Side-chain replacements in a minibinder against a DinB family protein

The target is a DinB family protein from Chloroflexota, with the sequence MTIIDNQMLWRQFGVAIDMFSDALRDCPEELWEKRLWEDRPDQWVAAGFSAFWYLCYHTLFWLDLYLTGAEEGFAPPAPFDLVEMDAGEVLPRTYTREELLRYLEYCRRKCQETIGALSTEQAYRLCRFPWGELPFAELQLYNLRHVQEHAAQLRMFLGQQAGKSTG

The starting minibinder has the sequence SSLSPRQLEFLRRFVELARDEYRERGLEMPPVDVEDDADVAAFFRDNAEVLRGVFREALEAGEELGLSPEQVYKIISRYQPH

A model of the two together, with the target as the first chain:
């Protein structure tokens, strides 16, 4: 008995990725660099990570990395670099919608291949991070939740911005 | 190593800010080895309420070290699941 049904998991990833993709495609150019929230130091919140494009990049980078299941040796495809993992260094340059759409399709294909071919041995493989360790299958449940979380944030922002009058 | 000396110094200062806050409450905090990822992850996991309370001071410590708020948050984010 497998720990998780591969096709059920893939269908759930597909829905979350589609929701994310729709938000990425729907974002008007004037909102591309807008921040979704303000700095709230008393609430552990920094606004610099909340630009629409950055949340898109962040979401895809971690989807990509968590599908690999390890930080050691990981590299995203060009033109993306490892700045997201580099604690305390500068933020990456603004990525374009076209660049992020290509990264999204790369991640979708990687997800389909990885989850679709998930064996029991792979599902139980321990993945280790500075914050903890967990089986690969559990990491993928976390990965799914993370994609859905940011897809929801992006969609809520677009809805809020569309509800504002231009006056 | 995974963190620069400046980033490690920031963590040391954050730990001391938390320790000072516990002392104000009449409590002691165990030592934290900032070079041990598990220790730092436990520090962030186990002290969330205190850390939120001193985060403004942590940002000021970061500024003194030449770290922007974004850079401070990225250091912290290393030790929390995304």

All structures described here are computed, and every effect on binding is judged from those predictions rather than measured.

Following E70N, the predicted complex with the target is about as stable as before. In the binder's third helix, E70 forms a salt bridge with target R35 and rests against target G48 and F49. Asparagine keeps the packing but loses the bridge, which suggests that this charge pair contributes little. The starting design remains the current lead.

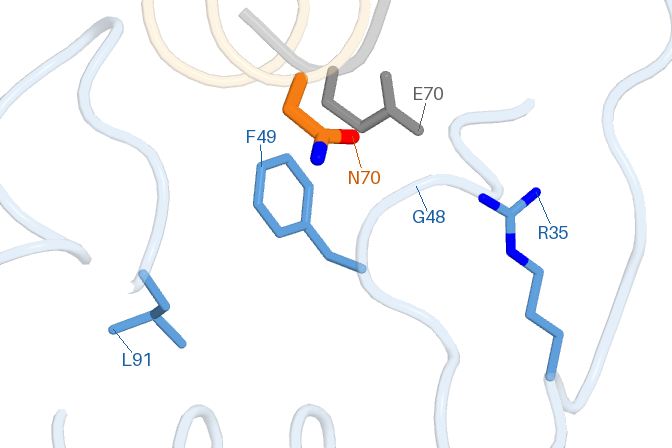
E70N near target R35, G48 and F49, with the old side chain in gray, the new one in orange and target residues in blue. These views use one predicted model apiece and draw its polar contacts as dashes; the text goes by what most predictions agree on, which may be fewer bonds.

In this model, Y79N appears to leave the binder far worse at binding the target. Y79, late in the third helix, lies against target P130, and with asparagine there the binder has no reliable placement. Aromatic rings stack well on proline, and a small polar amide probably cannot supply that surface. Tyrosine stays.

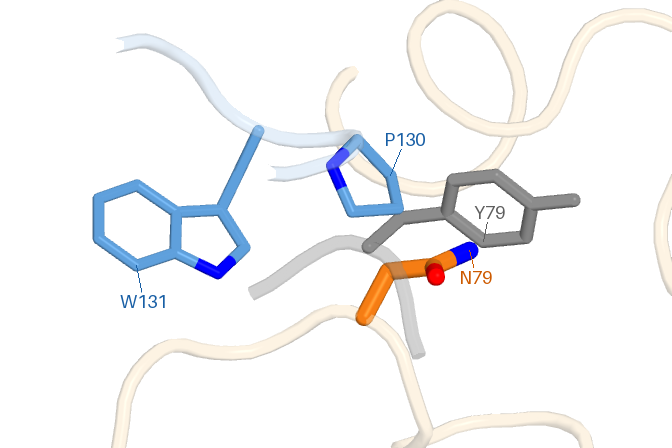
Y79N with target P130 and W131.

In silico, I76L should not appreciably alter affinity for the target. Either side chain reaches from the third helix to target W44, so the tryptophan seems to accept both hydrophobic shapes. Elsewhere, binder Y73 gains contact with W44, while binder H82 stops packing against target H146. The replacement is not kept.

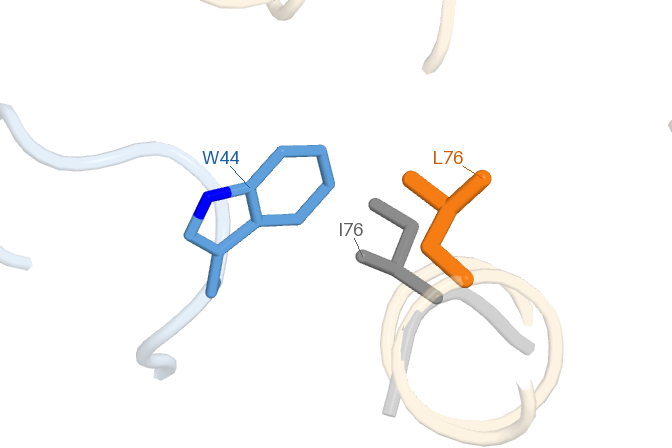
I76L beside target W44.

Following Q71H/I75Y, the modelled complex is less stable. In the third helix, Q71 hydrogen-bonds to the backbone of target G88 and lies against G88 and E89, while I75 only grazes target A87. The variant's position on the target is uncertain. Histidine may miss the hydrogen bond, or tyrosine may crowd the target loop, but the effects cannot be separated. Both replacements are dropped.

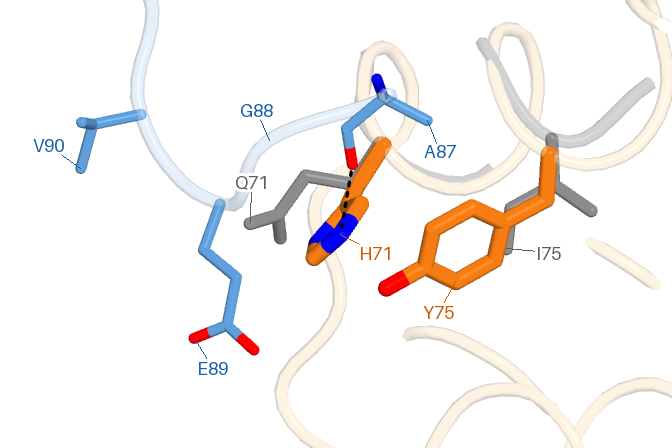
Q71H and I75Y beside target A87, G88, E89 and V90.

In this model, F14I appears to leave the binder no better or worse at binding. F14 reaches from the first helix to target W44, whereas isoleucine makes no consistent target contact. Binder Y73 picks up contact with W44, while binder R52, E70 and K74 lose packing against target W44, G48 and E84, respectively. The ring at position 14 seems dispensable, perhaps because other side chains also cover the tryptophan. The current lead is unchanged.

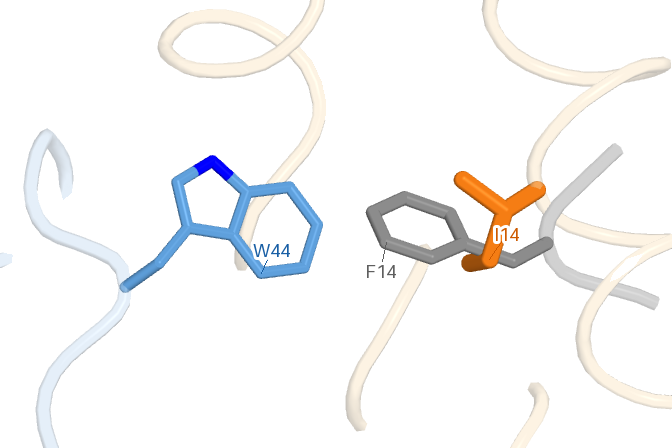
F14I near target W44.

In silico, Y79M/P81Y should greatly lower affinity. The variant removes the tyrosine ring from target P130 and also alters the binder's tail, where P81 packs against target W131 and Y142 and its backbone hydrogen-bonds to Y142. No dependable bound arrangement emerges. Loss of Y79 could be enough, as Y79N suggests, but a bulky tyrosine at 81 may contribute. Neither replacement is kept.

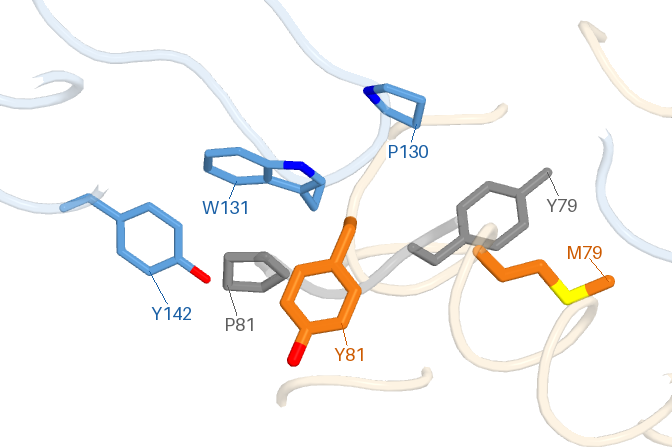
Y79M and P81Y, laid onto the earlier design's pose, with target P130, W131 and Y142.

Following F55K/I75M, the predicted complex is more stable. F55, in the second helix, offers only nonpolar contact to target P41 and W44. Lysine still lies against W44, and also packs on target Q43, forms a salt bridge with target D39 and hydrogen-bonds to the backbone of target R40 and Q43. Its hydrocarbon stem and charged tip suit a loop that is both aromatic and acidic. Nearby, binder L51 trades packing on W44 for a hydrogen bond from its own backbone, and binder A58 comes into contact with the tryptophan. M75, like the isoleucine before it, only brushes target A87. The contacts point toward lysine, though this variant does not isolate its effect. Both replacements enter the current lead.

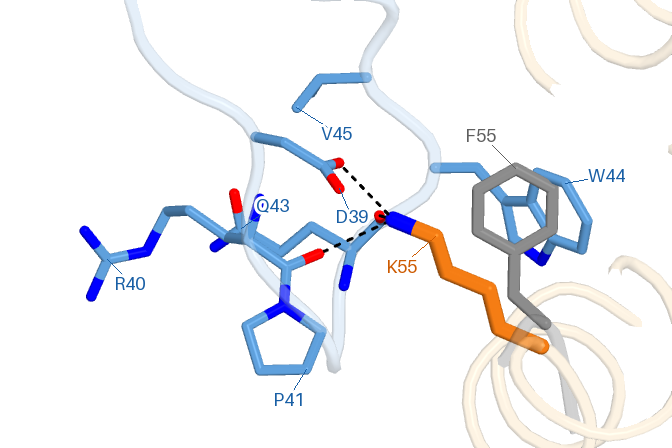
F55K with target D39, R40, P41, Q43 and W44.

In this model, R52G appears to make the binder better at binding the target. In the current lead, R52 of the second helix rests against target D42 and Q43, whereas glycine makes only glancing contact with target P41 through W44. The contacts do not explain the gain, although removing a long side chain might let the loop settle more comfortably. R52G is carried forward.

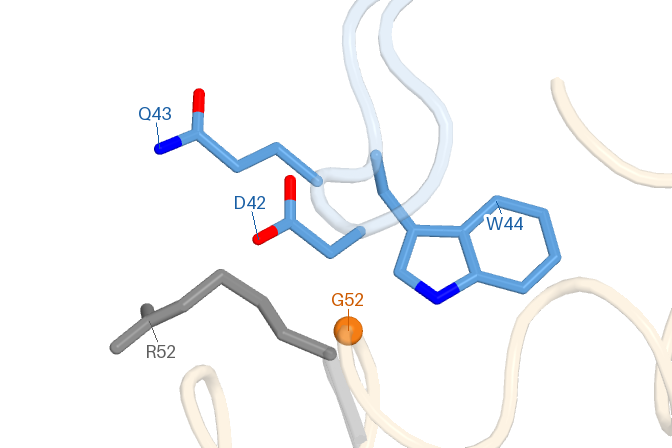
R52G beside target D42, Q43 and W44.

In silico, H82Q should raise affinity. The binder's last residue, H82, packs against target H58 and W62, and its backbone hydrogen-bonds to target Y66 and Y142. Glutamine preserves these contacts and allows a further bond from the backbone to target H146, although binder K74 loses its hydrogen bond to the backbone of target V83. A flexible polar side chain may seat the chain end better than a ring does. This variant becomes the current lead.

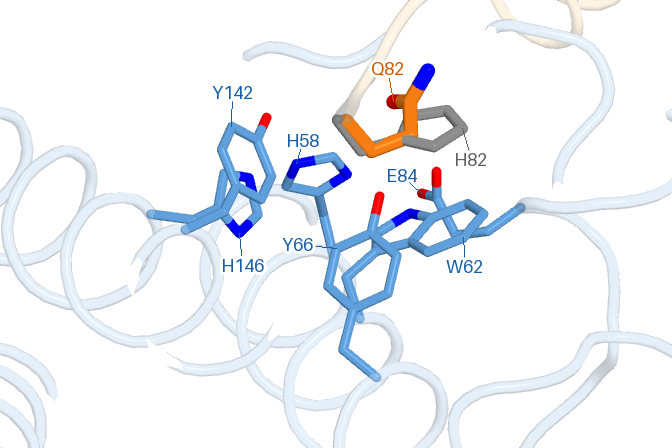
H82Q among target H58, W62, Y66, Y142 and H146.

Following Q82L, the computed complex is less stable. Leucine packs against target Y66, Y142 and H146, but the backbone hydrogen bonds to these residues disappear, as does contact with target H58 and W62. Binder K74 regains its bond to target V83 without making up the difference. Although the site is lined with rings, it seems to favor a polar residue that keeps the terminal backbone hydrogen-bonded, as histidine and glutamine both do. Glutamine stays.

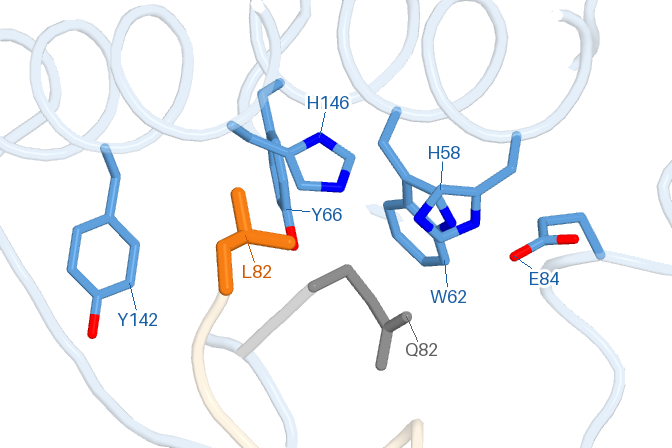
Q82L among target H58, W62, Y66, Y142 and H146.

In this model, Q7V/P81M appears to leave binding about the same. In the first helix, valine packs against target A87, which glutamine hardly reaches. In the tail, methionine takes over proline's contacts with target W131 and Y142. Proline therefore seems not to be essential at 81, though opposing effects of the two replacements could cancel. The current lead stands.

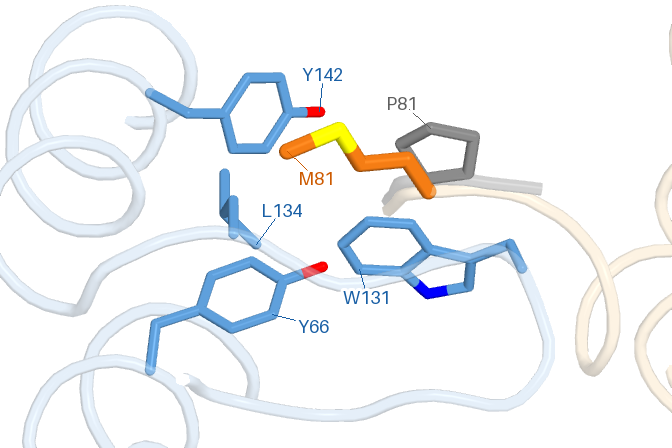
P81M with target Y66, W131, L134 and Y142.

In silico, L51R/K55A should sharply lower affinity. In the second helix, R51 keeps the backbone hydrogen bond that L51 makes to target W44. Alanine at 55 still touches W44 but cannot form the salt bridge to target D39 or the hydrogen bonds to the loop backbone. Binder Q82 also loses contact with target H58. The missing lysine is the likelier cause, though arginine may share the blame, and the variant is set aside.

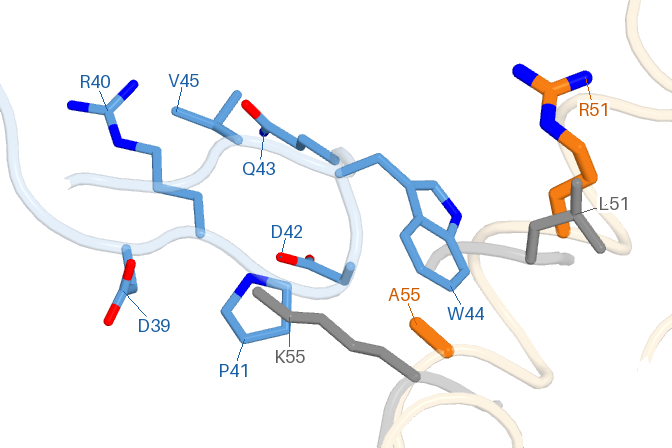
L51R and K55A along the target loop from D39 to V45.

Following V72D/R78M, the predicted complex is far less stable. Both positions lie in the third helix, where V72 packs against target W44, and R78 pairs with target E71 and rests on target P130. The variant cannot be placed with any certainty. Burying a negative charge against tryptophan would be costly, and methionine cannot form a salt bridge, so either replacement or both may be responsible. Neither is kept.

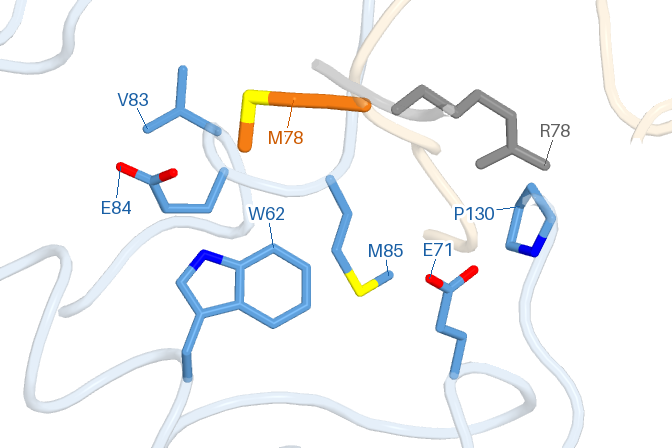
R78M, laid onto the earlier design's pose, with target W62, E71, E84 and P130.

In this model, K55L appears to leave the binder much worse at binding. Leucine packs against target P41 and W44, as the original phenylalanine does, but gives up the salt bridge and hydrogen bonds. Binder L51, A58 and L59 also lose their contacts with W44, and new hydrogen bonds from binder S4 and Q7 to target E89 do not compensate. This single replacement supports the inference that position 55 benefits from lysine's charged tip, which phenylalanine, alanine and leucine all lack. Lysine stays.

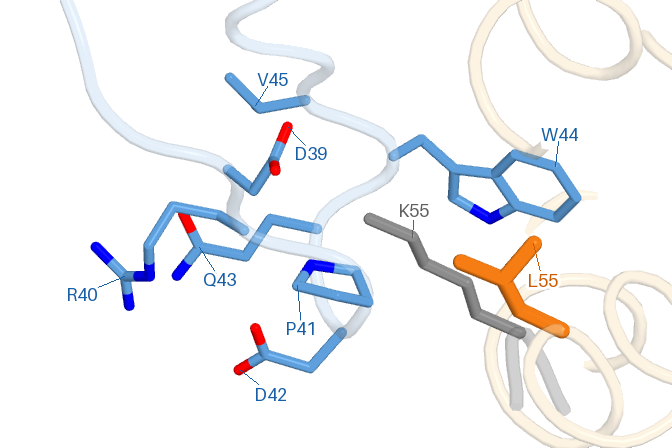
K55L with target D39, R40, P41, Q43 and W44.

In silico, E63A should leave affinity essentially unaltered. Neither glutamate nor alanine at this second-helix position makes lasting contact with the target, which fits the lack of effect. The replacement is not adopted.

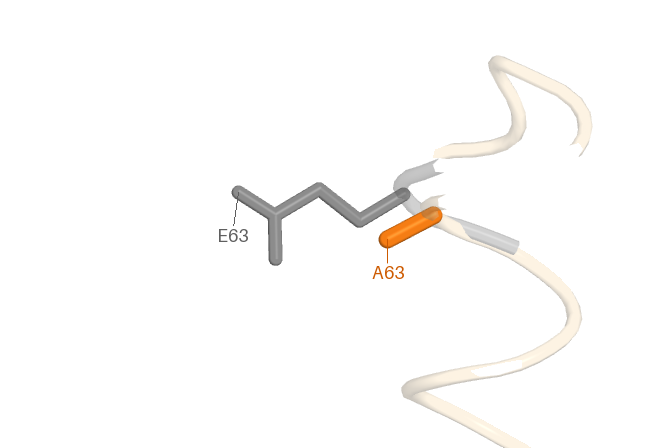
E63A, with no target residue close enough to be drawn.

The best design overall carries R52G/F55K/I75M/H82Q. It has a confidently modelled interface and is predicted to bind far better than the starting design. Its sequence is SSLSPRQLEFLRRFVELARDEYRERGLEMPPVDVEDDADVAAFFRDNAEVLGGVKREALEAGEELGLSPEQVYKMISRYQPQ

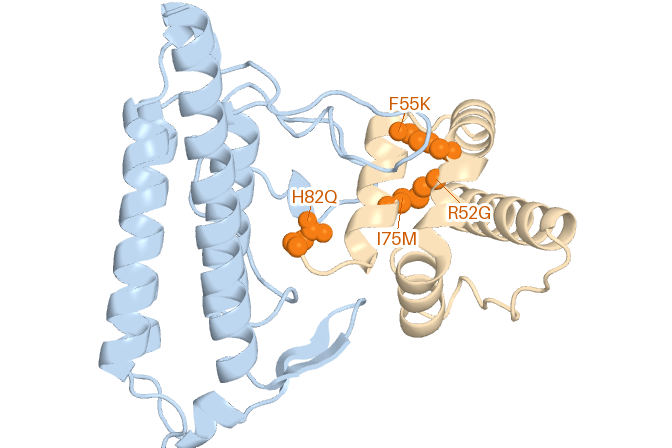
The final complex, with the target in pale blue, the binder in pale orange and the side chains that differ from the start as orange spheres.

Against this target, the predictions favor a binder that covers target W44 with nonpolar side chains, such as binder A58, L59, V72 and I76, while a lysine at binder position 55 engages target D39 and the neighboring loop backbone. They favor tyrosine at binder position 79 against target P130, and glutamine at 82, with its backbone bonded to target Y66, Y142 and H146. Glycine is preferred to arginine at binder position 52, for reasons that remain unclear. Binder Q71, which bonds to the backbone of target G88, and binder R78, which pairs with target E71, are best retained along with V72, though each is tested only in a double replacement.

The models tolerate the replacements tried at binder positions 14, 63, 70 and 76, and valine at 7 together with methionine at 81. They argue against losing the ring at 79, against a nonpolar residue at 55 or 82 and, less certainly, against a negative charge facing target W44.